# Reading an Acidic, Aromatic Surface: A Minibinder against a GNAT Acetyltransferase

The target is a GNAT family acetyltransferase from Turicibacter, and the site considered here sets two chemistries side by side. One is greasy: Leu11, Phe14, Leu17 and Phe18 line a helical face, with Trp27, Tyr21 and Tyr28 nearby. The other is acidic: Glu10, Glu31, Glu34, Glu35, Glu38, Glu39 and Asp43 crowd around it. A binder must cover the first without wasting the second.

Target sequence: MKLKIRKMSELDAFKILFWQYSPPYDWYNLEGCEECLEELLYDEYYSVLNQKEQLIGFFCFGQSAQVSAGKMEGFYRDHEYLDIGLGMNPLLCGKGHGASFVQVGMAYAKNHFKAKKLRLTVADFNQRALKTYQKVGFKEIGEFNSQNIKFKVMSYED

The starting binder is a 79-residue helical minibinder. Its helix 3 lies on the greasy face, with Trp50 at the centre. Helix 4 and the C-terminal segment carry many arginines towards the acids.

Starting binder: SEEALREARRIVRREFERNGLRDLLEPYDAVRDLLDGDEEAILRVLIEEWREAVARESAAEEEERRERRRRRDLERLRR

Backbone model:
């Protein structure tokens, strides 16, 4: 799969803002959140497109990929790790592309940010994502709760 | 054309006023033919009218919505 990665554009951010996922993943729907649009445009967010210019998903890096409750519990204090966040187009979810998509983000982190160690945070109910991260080599290092959602923190070292 | 864009803006504004700001399907469909299916042109009209609609909300309602969204939606983005 040959993908293009570029700094988040206004058009791509607007599409992402209104993505609709199937239950139970509709928890991730942003529903036109203005603050989310600002974050997509002005933080370290990147559009991921295929060669037909179709929006496949996005990556984000650094503080944008951290969860406030996890920061308060100290999970992000080790600055040797780069936090990575990602989302796939809901039309492409569940079609066997998750691992390759994650690996593209990992390679981008290595090549663009020179990251040697990666960290991510994922909701426990998102079992598909948890299995995908394990498959590509992430290992669970802890967990925390926020607003009745359990989050897993996972790490990867090349 | 400029006239098509002006008409598209009026239509989209009306759709947002009638149907709210949470779904783009109806306003998108309402102007698709008028803008010859040009997705970029349609989305730019939607963005402009969406931003204006958000700005027209009352200060008190806007502040309450921002506080609720900030706590919940930032956690969703970070997954």

Structures and outcomes alike are computed, not measured, and any of them may be mistaken.

## R22K/R66M

These mutations alter a loop residue, Arg22, and a helix 4 residue, Arg66. The design is predicted to bind about as well as the start, which remained the working design. Arg22 had a salt bridge with target Glu31; Lys22 kept its charge but only grazed Phe18. Arg66 had paired with Glu35, and Met66 merely packed against it. Two salt bridges went at little predicted cost, perhaps because many other arginines still face the acids.

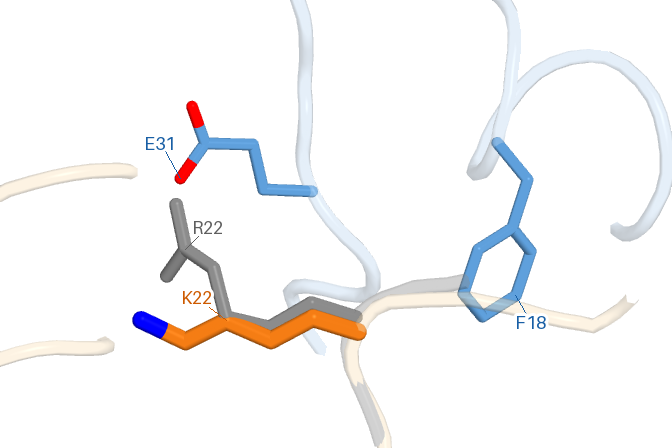
R22K beside target residues Phe18 and Glu31, with the old side chain in gray, the new one in orange and the target's residues in blue. The close-ups each come from a single predicted structure, whose polar contacts are dashed; the text follows the consensus of the predictions, so the two can differ.

## E49L/R71Q

Here a helix 3 glutamate became leucine and a helix 4 arginine became glutamine. Predicted binding was again unchanged, and the working design stayed as it was. Residue 49 had no steady target contact before or after, and residue 71 lightly touched Gln147 in both forms. Side chains this far from the target probably have little to offer it.

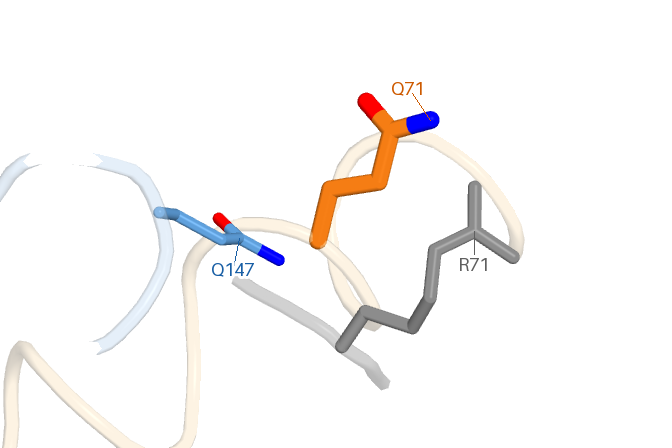
R71Q near target Gln147.

## W50R/R79F

This design replaced the large aromatic residue at the centre of helix 3 with a charged one, and the C-terminal arginine with phenylalanine. It is predicted to bind far more tightly than the start, and it became the working design.

Trp50 had packed on Phe14, Leu17, Phe18, Gly32, Glu34 and Leu37. Arg50 kept only Leu37 but formed salt bridges with Glu34 and Glu38. Arg79 had hydrogen-bonded to Tyr21; Phe79 lost that bond, still packed on Tyr21, Tyr28, Leu86 and Gly87, and added Met88 and Cys93. Its backbone also bonded to Leu86 and Tyr133.

The binder's pose shifted too, and Leu24 gained a backbone hydrogen bond with Gly32. Opposite charges meeting at position 50 may explain part of the gain, but this design cannot separate the two mutations.

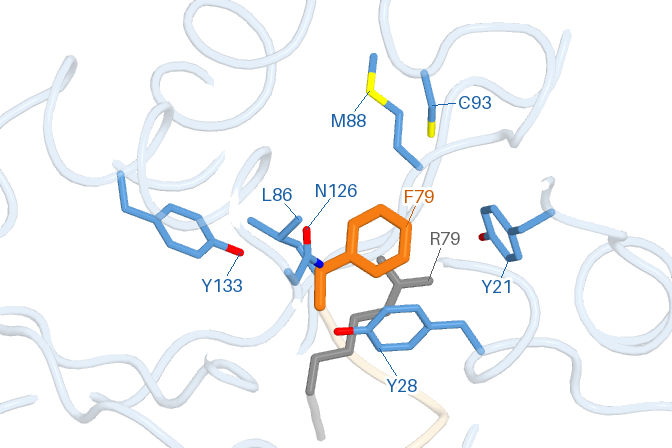
R79F among target residues Tyr21, Tyr28, Leu86, Met88, Cys93, Asn126 and Tyr133.

## L21M/L46I

Both mutations swap one greasy side chain for another, Leu21 in a loop and Leu46 on helix 3. The design is predicted to bind more weakly, so the working design was kept. Met21 grazed Glu34 just as Leu21 had. Leu46 had packed on both Phe14 and Phe18, whereas Ile46 held only Phe14. The lost phenylalanine contact is a plausible reason, though a new salt bridge from Arg22 to Glu35 did not make up for it.

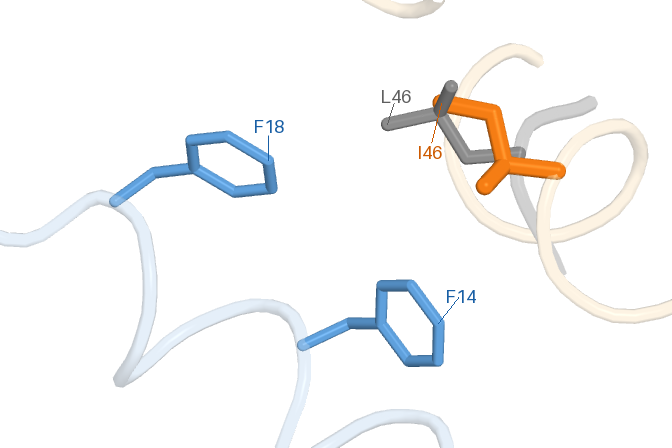
L46I against target residues Phe14 and Phe18.

## L46F/R65V/R69M/R76L

Four mutations arrived together: one on helix 3, two on helix 4 and one in the C-terminal segment. Predicted binding was far worse, and the working design stood. Phe46 lost Phe18, as Ile46 had. Val65 gave up a salt bridge with Glu38, and Met69 gave up one with Asp43 while packing on Glu35, Glu38 and Glu39. Leu76 only brushed Trp27, where Arg76 had packed. Removing three positive charges beside an acidic surface probably hurt, but no single mutation can be blamed.

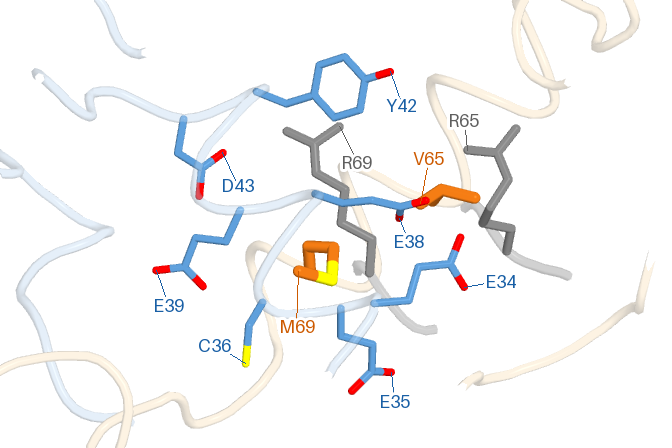
R69M and R65V near target residues Glu34, Glu35, Cys36, Glu38, Glu39, Tyr42 and Asp43.

## D23Q/L25M/R76W/R78Y

Two mutations near the start of helix 2 were combined with two aromatic replacements in the C-terminal segment. The prediction barely moved, and the working design did not change. Gln23 and Met25 kept essentially the contacts of Asp23 and Leu25. Trp76 reached Leu30, Leu40, Tyr45 and Phe58 and hydrogen-bonded to Glu39. Tyr78 lost the arginine's salt bridge with Glu39 but packed on Tyr21, Tyr28 and Phe58. New aromatic contacts may have balanced the lost charge pairing.

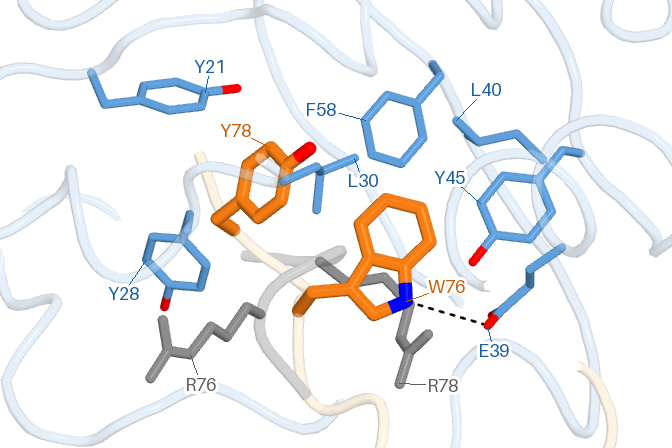
R78Y and R76W among target residues Tyr21, Tyr28, Leu30, Glu39, Leu40, Tyr45 and Phe58.

## R50Y/R76K

This design put an aromatic ring back at position 50 and shortened the charged side chain at 76. It is predicted to bind far more weakly, leaving the working design in place. Tyr50 packed on Phe14, Phe18 and Leu37 and hydrogen-bonded to the backbone of Gly32 and Glu34, but the arginine's salt bridges with Glu34 and Glu38 were gone. Lys76 lost the packing on Trp27. The pose shifted, and Leu24 lost its backbone bond with Gly32. A neutral ring cannot replace a positive charge between two glutamates, a likely factor here, though Lys76 may share the blame.

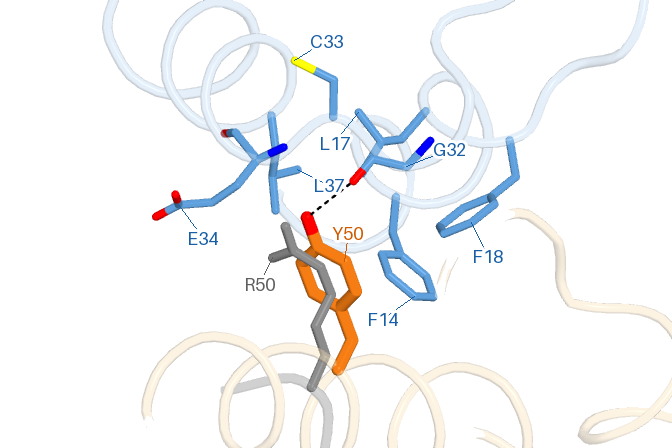
R50Y, with the old binder laid onto the new pose, near target residues Phe14, Leu17, Phe18, Gly32, Cys33, Glu34 and Leu37.

## R50W/R69Y

Here position 50 returned to its original tryptophan while helix 4 exchanged Arg69 for tyrosine. The predicted loss was again large, and the working design survived. Trp50 recovered all its old packing, from Phe14 to Leu37, and the pose moved once more, costing Leu24 its bond with Gly32. Tyr69 packed on Cys33, Glu35 and Cys36 but lost the salt bridge with Asp43. More greasy contact at position 50 did not bring a better prediction, perhaps because two acids were left unpaired there.

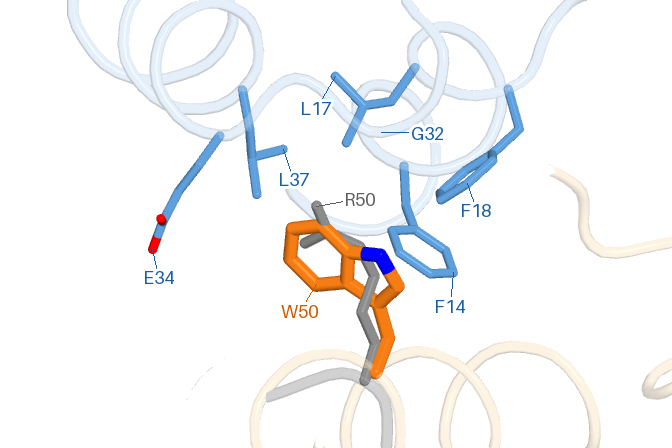
R50W, with the old binder laid onto the new pose, near target residues Phe14, Leu17, Phe18, Gly32, Glu34 and Leu37.

## D23E/L46F/R72Y/F79W

These mutations span the loop before helix 2, helix 3 and the C-terminal segment. Together they are predicted to bind worse, and the working design was retained. Glu23 lost a faint touch on Glu31 and Gly32. Phe46 again held Phe14 without Phe18. Tyr72 kept Glu35 and added Cys33. Trp79 resembled Phe79, trading Tyr21 for Ala129. The common thread with the earlier changes at 46 is the lost Phe18 contact, which may matter, but the four effects are not separable.

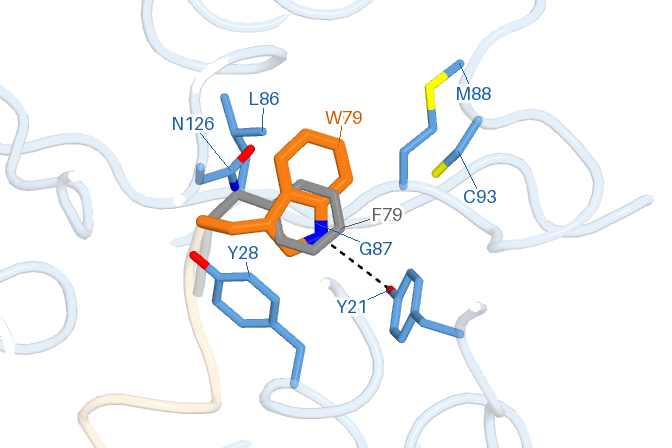
F79W near target residues Tyr21, Tyr28, Leu86, Gly87, Met88, Cys93 and Asn126.

## L74S/F79Q

Two greasy residues of the C-terminal segment became polar. Predicted binding held level, so the working design was not replaced. Leu74 had packed on Glu35, Cys36 and Glu39; Ser74 instead hydrogen-bonded to Glu39. Gln79 lost Leu86, Met88 and Cys93 as packing partners but gained a hydrogen bond to Tyr21, and its backbone bonds to Leu86 and Tyr133 persisted. Polar contacts may have offset the lost packing.

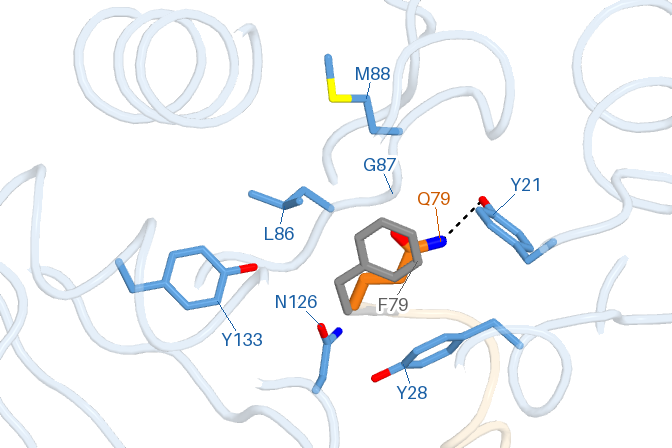
F79Q near target residues Tyr21, Tyr28, Leu86, Gly87, Met88, Asn126 and Tyr133.

## L25F/L43M

One mutation enlarged a helix 2 side chain and the other made a helix 3 leucine more flexible. The design is predicted to bind more weakly, and the working design remained. Phe25 reached Leu17, Phe18 and Gly32 but lost Glu31. Met43 kept Phe14 and Phe18 but not Leu11 or Lys15. Elsewhere, Arg50 lost its salt bridge with Glu38 and Arg68 its bridge with Glu34. Those lost charge pairs may account for the drop.

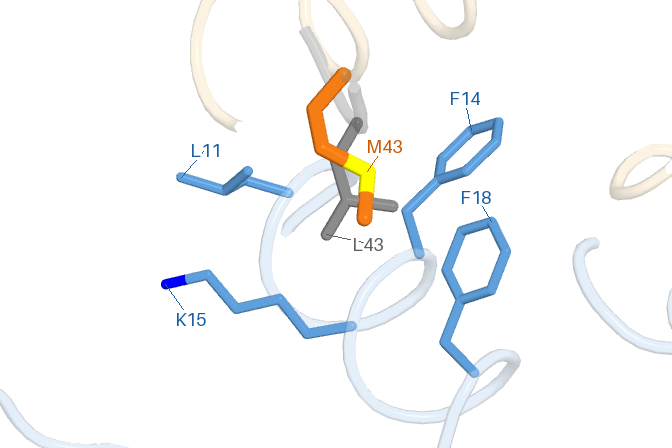
L43M near target residues Leu11, Phe14, Lys15 and Phe18.

## L5V/L25Q/R72A/F79R

This design trimmed helix 1, made position 25 polar, shortened position 72 and restored the original arginine at 79. It is predicted to bind better, and it became the new working design, with Arg50 still in place.

Residue 5 had no steady target contact in either form. Gln25 kept Phe18 but not Glu31, and Ala72 still packed on Glu35. Arg79 gave up Met88 and Cys93, hydrogen-bonded to Tyr21 and to the backbone of Tyr28, and kept its backbone pairing with Leu86. Arg22 also gained a backbone bond with Glu34. The new polar contacts at 79 may have helped, but no mutation was tested alone.

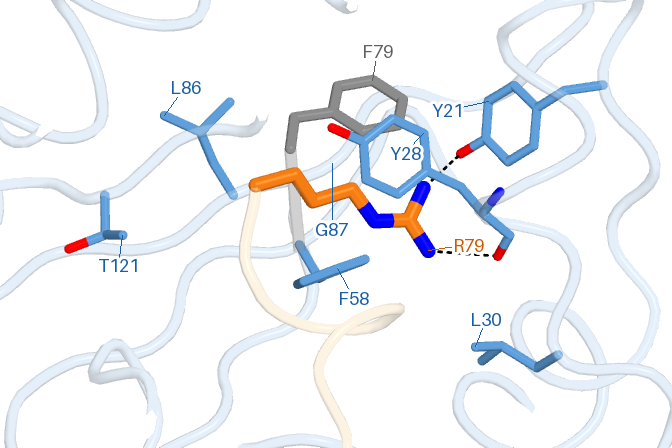
F79R near target residues Tyr21, Tyr28, Leu30, Phe58, Leu86, Gly87 and Thr121.

## R65M/R68L/R76F/L77D

Three arginines became greasy and one leucine became acidic. Predicted binding fell far below that of the working design, which was kept. Arg65 had paired with Glu38, Arg68 with Glu34 and Glu35, and Arg76 with Glu31; Leu77 had packed on Leu30, Cys36 and Glu39. All four replacements lost steady contact as the pose shifted. Stripping positive charge and adding a negative one beside so many acids would be expected to repel this surface.

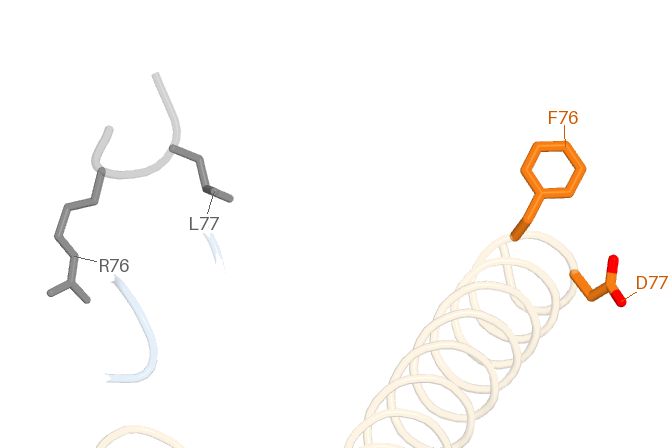
L77D and R76F, with the old binder laid onto the new pose and no target residue close enough to be drawn.

## L24V/R69F

A slightly smaller helix 2 residue was paired with an aromatic one on helix 4. The design is predicted to bind more weakly, and the working design stayed. Val24 kept every contact of Leu24, including the backbone bond with Gly32, and added Phe18. Phe69 packed on Glu35, Glu38 and Glu39 but lost the salt bridge with Asp43. That lost charge pair is the likelier cause, though the pairing of mutations leaves doubt.

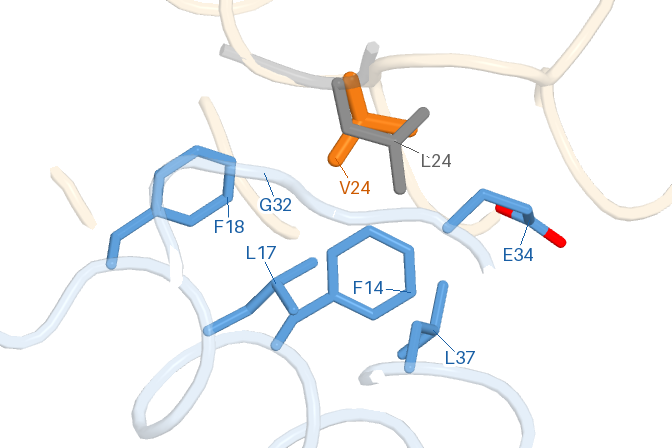
L24V near target residues Phe14, Leu17, Phe18, Gly32, Glu34 and Leu37.

## L21Q/R76N

Both mutations put a neutral amide in place, at loop position 21 and at 76. No real change in binding was predicted, and the working design carried on. Gln21 grazed Glu34 as Leu21 had. Asn76 lost the salt bridge with Glu31 but still packed on Trp27 and hydrogen-bonded to the backbone of Asn29. Those retained contacts may be what counts at 76.

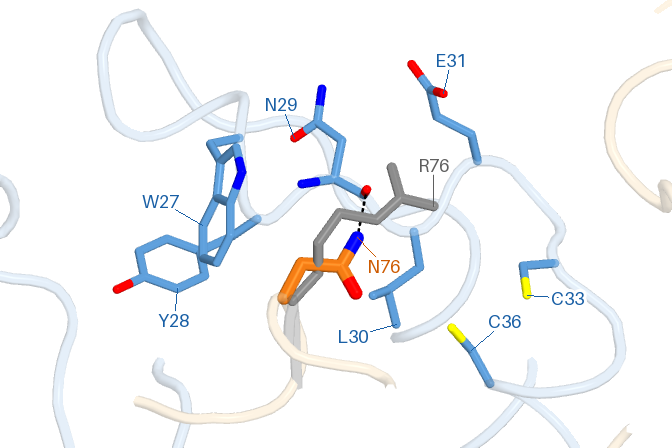
R76N near target residues Trp27, Tyr28, Asn29, Leu30, Glu31, Cys33 and Cys36.

## L43A/R51H

Both mutations cut back helix 3 side chains. Predicted binding was much the same, and the working design was left unaltered. Ala43 only skimmed Leu11 and Phe14, losing Lys15 and Phe18. His51 exchanged a salt bridge with Glu10 for a hydrogen bond. Leu24 gained Phe18, which may have compensated in part.

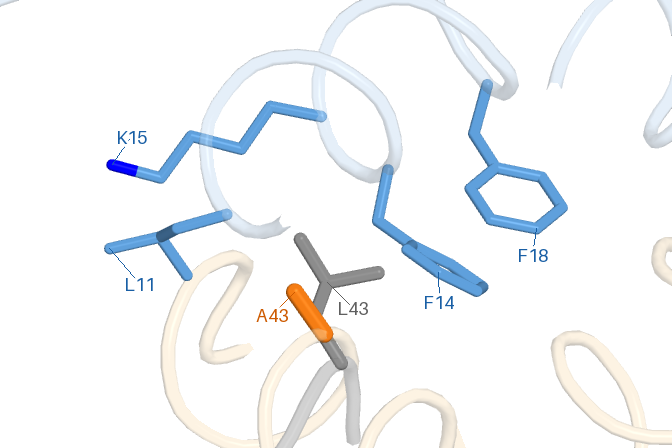
L43A near target residues Leu11, Phe14, Lys15 and Phe18.

## The best design

The best design overall is therefore the one from L5V/L25Q/R72A/F79R, which also carries W50R. Position 79 is back to its original arginine. It is predicted to bind far more tightly than the start.

Best binder: SEEAVREARRIVRREFERNGLRDLQEPYDAVRDLLDGDEEAILRVLIEERREAVARESAAEEEERRERRRRADLERLRR

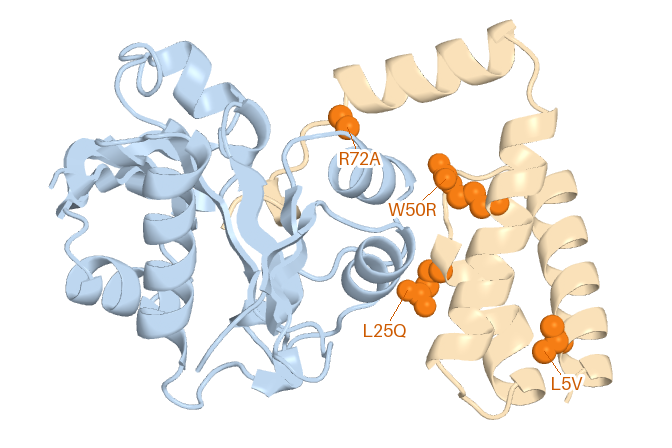
The whole complex, with the target in pale blue, the binder in pale orange and the side chains that differ from the start as orange spheres.

## What this target wants from a binder

The predictions favor positive charge towards the acidic rim and compact greasy side chains over the phenylalanines. Position 50 gives the clearest signal: arginine, facing Glu38 and sometimes Glu34, outranked both tryptophan and tyrosine, though always with other mutations alongside. Arginine also looks best at 69, where methionine, tyrosine and phenylalanine each lost Asp43 in weaker designs, and probably at 65 and 68, which were changed only in groups. Charge is not sacred everywhere, since R22K/R66M cost little.

On helix 3, leucine at 46 touches both Phe14 and Phe18, and isoleucine and phenylalanine appeared only in weaker designs. Position 43 is more forgiving, as alanine there was tolerated. At 25, glutamine was compatible with the best design, while phenylalanine appeared in a weaker one.

In the C-terminal segment, position 76 seems to need contact with Trp27 or its surroundings more than charge itself, and position 79 accepts arginine, phenylalanine or glutamine near Tyr21 and Tyr28. What to avoid is acid at 77, greasy replacements for several arginines at once, and bulk at 50 bought at the price of its charge.